Q: What is the target?

A: A DNA-binding transcriptional regulator of the MarR family, from Actinomycetes.

Q: Here is its sequence: MSGNETPEPRWLDDRQQQVWRQWLLAHRELNALISRQLQADGGLSLPDFEVLVALSEAPDRRLRATVLADGMFWERSRLSHQVKRMEARGLVSRIDCEQDRRGAWIGITAEGQAALDKVAPGHVETVRRHLFDRLDEASLEALGRATSAVLDGIDGPEVTYPNTKVS

And here is the starting minibinder, 88 residues long: MAKKKTKEQKEIEAIIDEEKEEFSKRVRKMMRKLAKMRGAIGAIAAEGDEDSKKIAKALYKFEKKLRDRFIRQANKTSDELDEAAALL

Co-folded model of the target and the binder:
Amino acid sequence: MSGNETPEPRWLDDRQQQVWRQWLLAHRELNALISRQLQADGGLSLPDFEVLVALSEAPDRRLRATVLADGMFWERSRLSHQVKRMEARGLVSRIDCEQDRRGAWIGITAEGQAALDKVAPGHVETVRRHLFDRLDEASLEALGRATSAVLDGIDGPEVTYPNTKVS
Amino acid sequence: MAKKKTKEQKEIEAIIDEEKEEFSKRVRKMMRKLAKMRGAIGAIAAEGDEDSKKIAKALYKFEKKLRDRFIRQANKTSDELDEAAALL
């Protein structure tokens, strides 16, 4: 009868629900494929690969741990545990300076760069074969617009609306 | 037995902690902005003509320079905030 006495969530309609479920499944399945390829080609997990890429692209091949975590959109504790595991395997190193243990620098090692170089060709091929080769030009452009719109909303305005400045 | 901080030290520590959180937000926002820029540059390259590809190539170089400059400043700021916190 009355659907407005209590606030109802804006439930997804049937089309939105179908797209949302496909997005989640496609993302999960693609990550599983990528993870298997990285493991097979070089014994790397997907998180290993992501950290190595971030460090290799850093201007001095090193980042403060907080900057690395923030740049990856990771919680600080998640990064700390990942770096510890990677350091034990020689892929990254903590670079001590000024005896400041809370703000360690993290750098990619030569072994880490070699591991990255080893898996990168297969990674590109996996992404191409399982994502981009599946898309015609229109679908690729639509995906680009959709993801851009989502990212815009995430950084969305703390911008005040014009009516908040009414005198 | 300096296990107990003064009221003033606790207040400064809280201010530093707040600034660390605000700084993290700025880093995340800039990384999203740079990723958006790279996406837009890719759309320019997708036009496919030689002029568009040349423009996109130049813009990727610009984005890399902007990103590198930002990251260097971010590392320095992170280092300074940690150094200040260590005094307390």
């Amino acid at each position: 009868m009355s659907g407005n006495e209590t606030p109802e969530p804006r439930w997804l309609d049937d089309r939105q629900q179908q797209v949302w479920r496909q997005w989640l499944l496609a993302h999960r399945e693609l990550n599983a494929l990528i993870s298997r390829q990285l493991q097979a080609d070089g014994g790397l997990s997907l998180p290993d690969f992501e950290v190595l890429v971030a460090l290799s692209e850093a201007p001095d091949r090193r980042l403060r741990a907080t900057v690395l975590a923030d740049g990856m959109f990771w919680e600080r504790s998640r990064l700390s545990h990942q770096v510890k595991r990677m350091e034990a395997r020689g892929l990254v190193s903590r670079i001590d300076c000024e005896q400041d243990r809370r703000g360690a620098w993290i750098g990619i090692t030569a072994e880490g760069q070699a591991a990255l170089d080893k898996v990168a060709p297969g990674h590109v091929e996996t992404v191409r074969r399982h994502l981009f080769d599946r898309l015609d030009e229109a679908s690729l452009e639509a995906l680009g617009r959709a993801t851009s719109a989502v990212l815009d909303g995430i950084d969305g305005p703390e911008v005040t609306y014009p009516n908040t400045k009414v005198s | 037995m300096a296990k107990k901080k003064t009221k003033e030290q606790k207040e400064i520590e809280a201010i530093i902690d707040e600034e660390k959180e605000e700084f993290s937000k700025r880093v995340r926002k800039m990384m999203r902005k740079l990723a958006k820029m790279r996406g837009a540059i890719g759309a320019i390259a997708a036009e496919g003509d030689e002029d568009s590809k040349k423009i996109a190539k130049a813009l990727y170089k610009f984005e890399k320079k902007l990103r590198d400059r930002f990251i260097r400043q971010a590392n320095k700021t992170s280092d300074e905030l940690d150094e200040a916190a260590a005094l307390l």

What is the site like?

A: It mixes charged and nonpolar surfaces. Binder helix 1 lies against target F73 and the acidic D70, D152 and D155. Helix 2 covers target P59, D60 and a patch including L63, R64, T66 and V67. All structures and binding outcomes here are computed, not measured.

Q: The first round is M31W/D68F/R72W/D82R. Is this a poorer binder than the start?

A: Yes, it is predicted to be far poorer. The variant cannot be placed reliably, so its contacts are unknown. Removing the salt bridges from binder R72 to target D60 and binder D82 to target R64 may contribute.

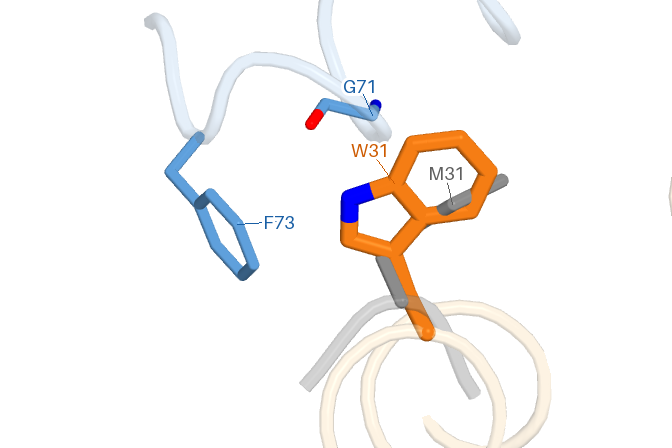
M31W, overlaid on the earlier pose near target G71 and F73, with the old side chain gray, the new one orange and target residues blue. Only one of the repeated predictions is pictured each time, with dashes for its possible hydrogen bonds; the text goes by what most predictions agree on, which may be fewer bonds.

Q: What does D68N/D82H do to affinity?

A: It reduces predicted affinity. Binder N68 still rests on target P59, but H82 trades the bridge to target R64 for contact with target R102. Mostly neutral histidine is probably a weaker partner for arginine, though neither change is tested alone.

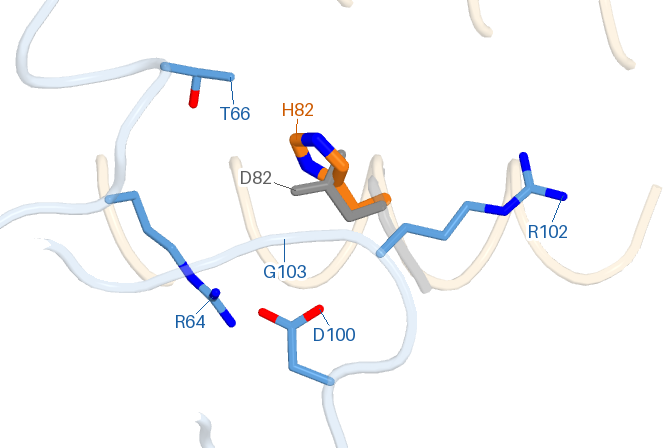
D82H with target R64, T66, D100, R102 and G103.

Q: I need a binder at least as good as the current lead. Does G39Y clear that bar?

A: Yes, it is predicted to match the start, which stays the lead. Neither glycine nor tyrosine at this helix 1 position keeps a lasting contact with the target.

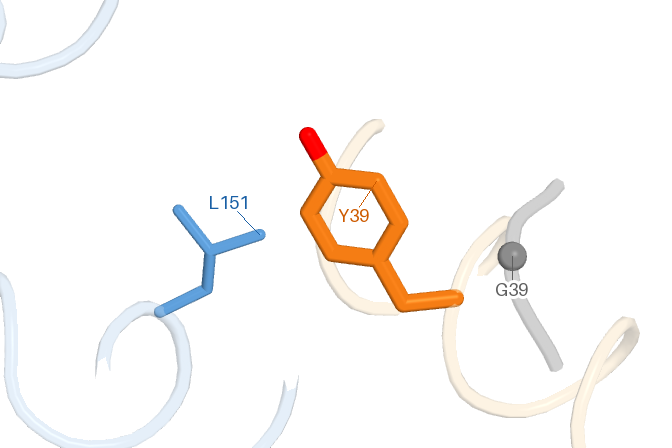
G39Y with target L151.

Q: Does S78N impair binding?

A: Yes, modelled binding is impaired. Binder N78 keeps serine's hydrogen bond to target T66 but no longer lies against target R64. That arginine also loses its bridge to binder D82, which may explain the drop.

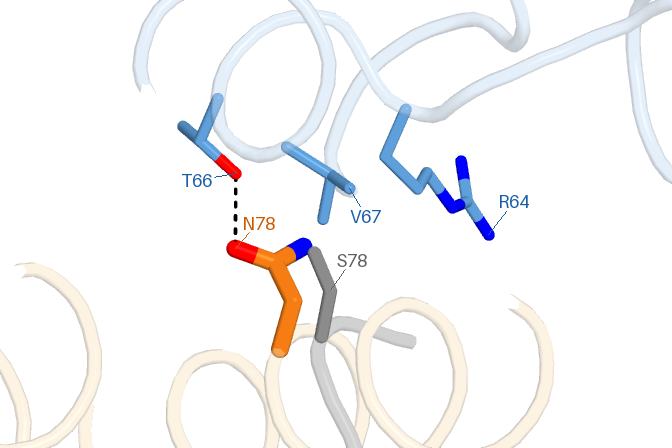
S78N with target R64, T66 and V67.

Q: Does R32F/N75Q help or hurt?

A: Neither, by prediction. Binder F32 gives up a salt bridge to target D155 and reaches L151, while binder Q75 keeps the hydrogen bond to target R64's backbone and adds V67. Binder M31, K36 and A74 lose packing, so gains and losses may cancel.

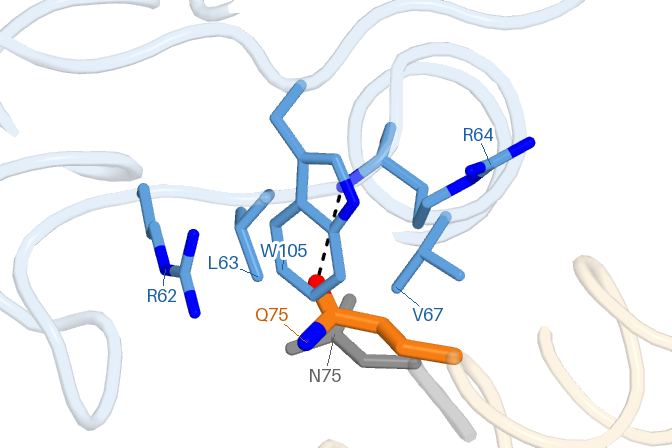
N75Q with target R62, L63, R64, V67 and W105.

Q: Is the I71L variant a poorer binder than the current lead?

A: No, it is predicted to bind better, and becomes the current lead. On helix 2, isoleucine touches target P59, whereas leucine also reaches L63. Branching farther from the backbone seems to fit this nonpolar patch better.

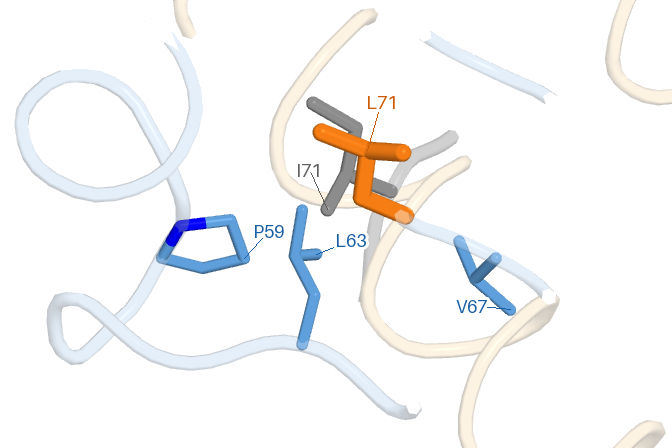
I71L with target P59, L63 and V67.

Q: What does S24E/R28H/R72K/D82E do to affinity?

A: It lowers computed affinity. Binder E24 puts negative charge beside target D70, where serine makes a hydrogen bond. Binder H28, K72 and E82 lose the bridges to target D70, D60 and R64, respectively. The last two keep their charge, suggesting that shape and reach matter too.

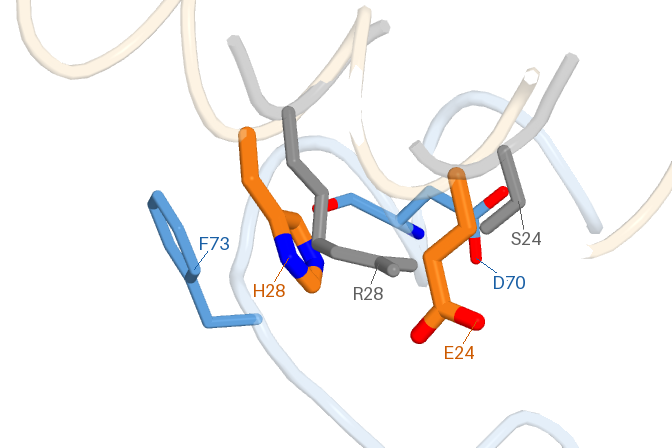
R28H and S24E with target D70 and F73.

Q: Does R28L/M31F/D68L/A74G at least match the current lead?

A: No, it is predicted to fall far short. Binder L28, F31 and L68 all touch the target, but leucine cannot pair with the charge of target D70, and binder G74 hardly reaches target V67. Binder R72 also loses its bridge. Nonpolar contact apparently fails to replace those charge pairs.

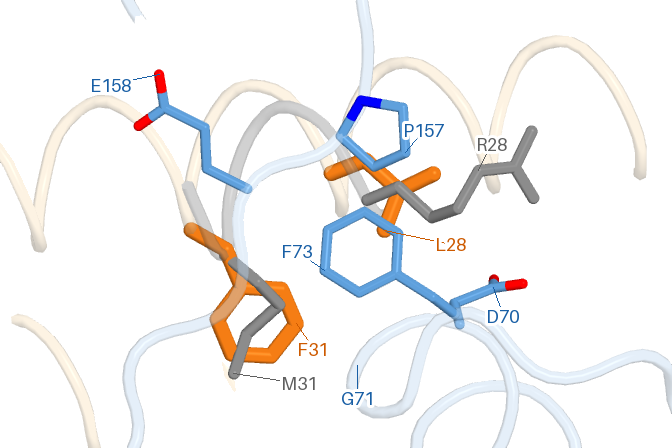
R28L and M31F with target D70, G71, F73, P157 and E158.

Q: Does R32K/R72L impair binding?

A: Yes, severely, in the prediction. Binder K32 retains the bridge to target D155 but loses contact with I154. Binder L72 stays on target P59 without bridging to D60. Either loss could be responsible.

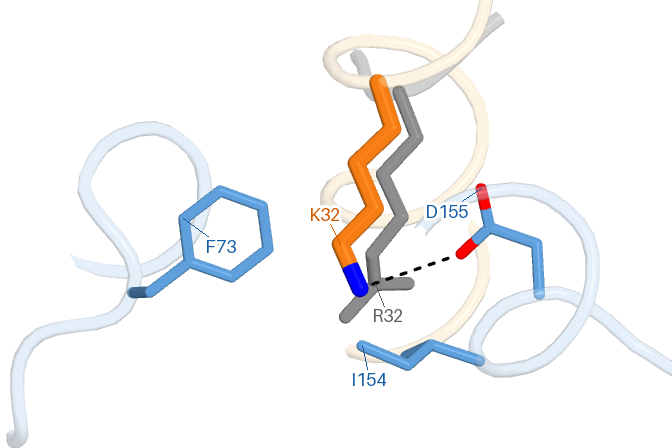
R32K with target F73, I154 and D155.

Q: Does S24R/R72W help or hurt?

A: It hurts predicted binding greatly. Binder R24 bridges to target D70 and E75, but binder R28 loses D70, perhaps through competition. Binder W72 only grazes target P59 and has no bridge to D60, and binder D82's bridge disappears too.

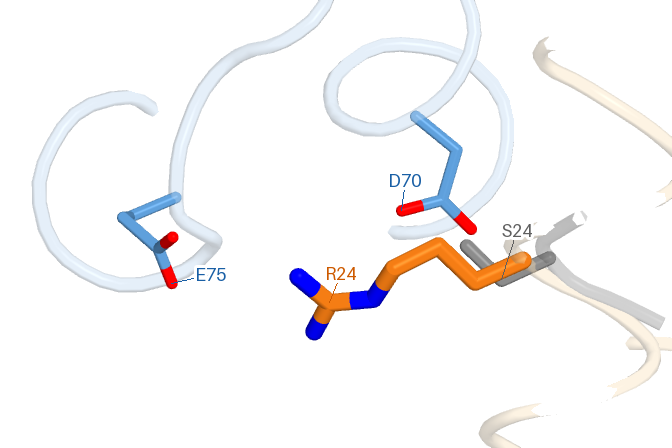
S24R with target D70 and E75.

Q: Is M31E/K36Y a poorer binder than the current lead?

A: Yes, poorer as modelled. Binder E31 sits more firmly on target G71 and F73 than methionine does, but binder Y36 merely brushes target S148 and D152, losing lysine's bridge to D152. Making helix 1 more negative probably suits this acidic surface poorly.

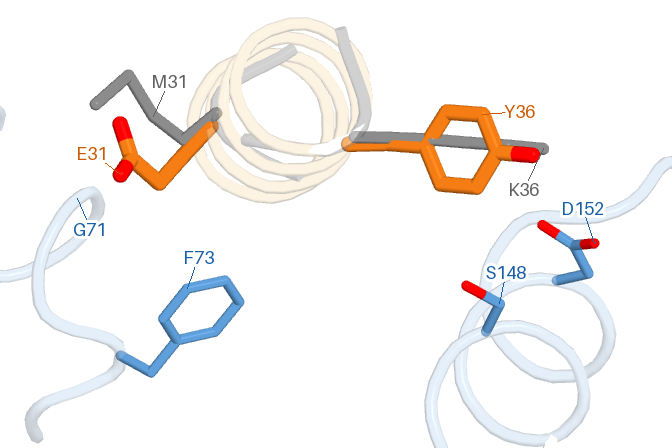
K36Y and M31E with target G71, F73, S148 and D152.

Q: What does A74V do to affinity?

A: It sharply reduces predicted affinity. Both side chains touch target V67, so the contacts do not explain it. Valine branches next to the backbone, which may be awkward within helix 2.

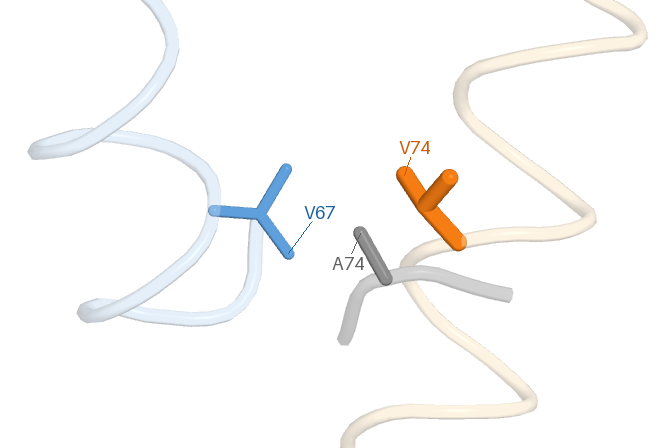
A74V with target V67.

Q: Is E83K at least as good as the current lead?

A: Yes, it is expected to bind about equally, though it is not kept. Binder E83 only skims target Q99 and lysine finds no stable partner, so there seems little to lose.

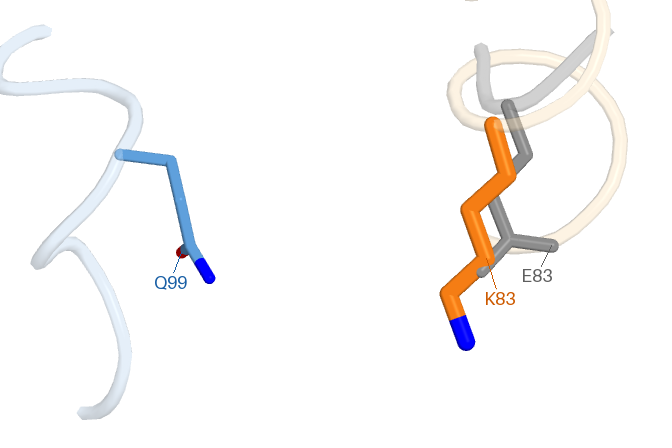
E83K with target Q99.

Q: Does R28K/K36L/A74Q/S78I impair binding?

A: No, computed binding is left intact, and the lead stands. The bridges to target D70 and D152 and the hydrogen bond to T66 go, but binder L36 settles against target S148, L151 and D152, possibly compensating. Binder Q74 still meets target V67, so size alone is unlikely to explain valine's result.

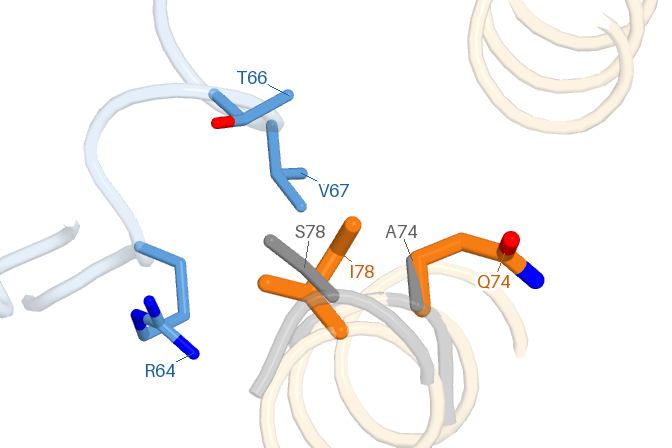
S78I and A74Q with target R64, T66 and V67.

Q: Does K36R/I55K/D79E/E83K help or hurt?

A: It helps predicted binding, and all four changes enter the current lead. Binder R36 keeps the bridge to target D152 and adds packing against L151. Binder E79 touches target R64 but loses aspartate's bridge, while binder K55 and K83 have no persistent target contact. R36 is a plausible contributor, but this round does not isolate it.

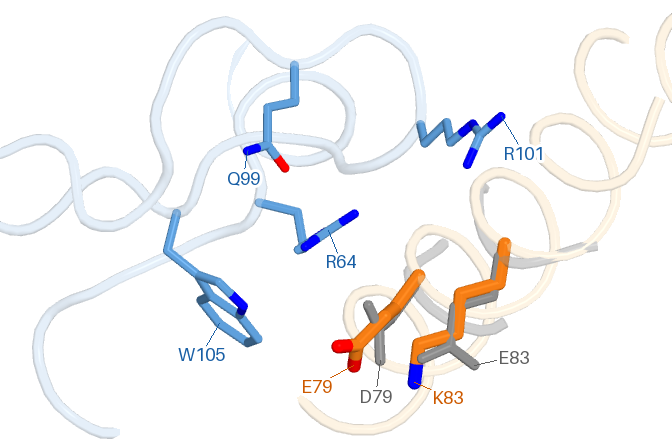
D79E and E83K with target R64, Q99, R101 and W105.

Q: Is F23L/S78N a poorer binder than the current lead?

A: No, it is predicted to be better, and both changes are kept. Binder L23 gives up phenylalanine's faint contact with target V67. Binder N78 keeps serine's contacts and adds a hydrogen bond to target R64. Elsewhere, binder M31 gains target G71, and binder K64 loses its bond to target E57's backbone. Since S78N alone is unfavorable in the starting design, its effect probably depends on F23L or the changes already carried forward.

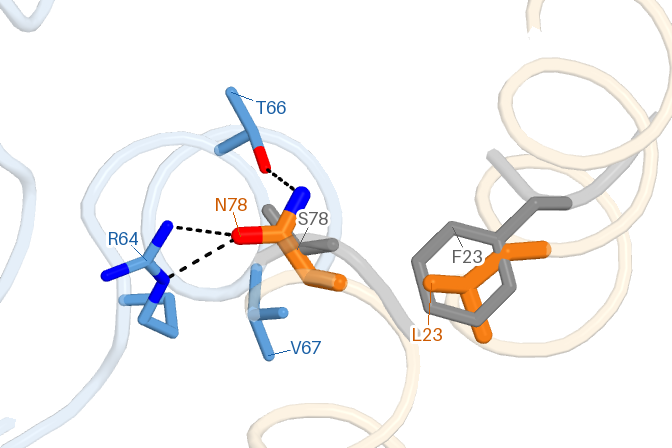
S78N and F23L with target R64, T66 and V67.

Q: Which design is best overall?

A: The one carrying F23L/K36R/I55K/I71L/S78N/D79E/E83K. It is predicted to bind far better than the start, with a confidently modelled interface.

Its sequence is: MAKKKTKEQKEIEAIIDEEKEELSKRVRKMMRKLARMRGAIGAIAAEGDEDSKKKAKALYKFEKKLRDRFLRQANKTNEELDKAAALL

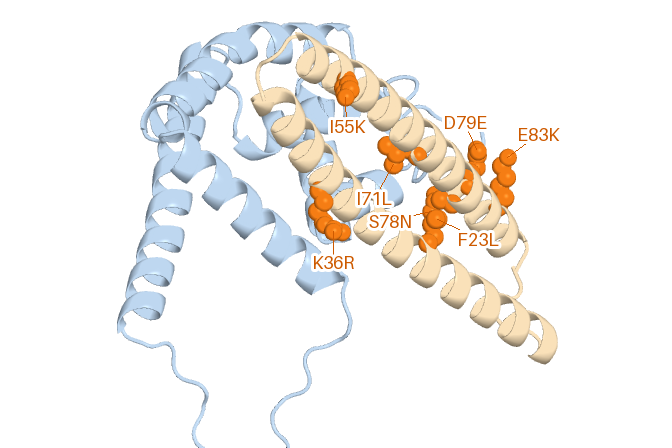
The final complex, with the target pale blue, the binder pale orange and side chains that differ from the start as orange spheres.

Q: What does this target want from a binder?

A: On helix 1, the predictions favor arginines that both pair with acids and pack: binder R28 with target D70 and F73, R32 with target D155, F73 and I154, and R36 with target D152 and L151. Small, polar S24 supplies a hydrogen bond to target D70. Nonpolar residues at binder 32 or 36 appear tolerable in combinations where they reach target L151.

On helix 2, they favor leucine at 71 against target P59 and L63, arginine at 72 for target D60, and alanine at 74 against target V67. Around target R64, they favor hydrogen bonds from binder N75 and, in the final setting, N78, plus a salt bridge from binder D82.

They disfavor valine at binder 74 and, less certainly, added acids at 24 or 31. Every variant replacing binder R72 or D82 is also predicted to bind worse, although each carries other changes.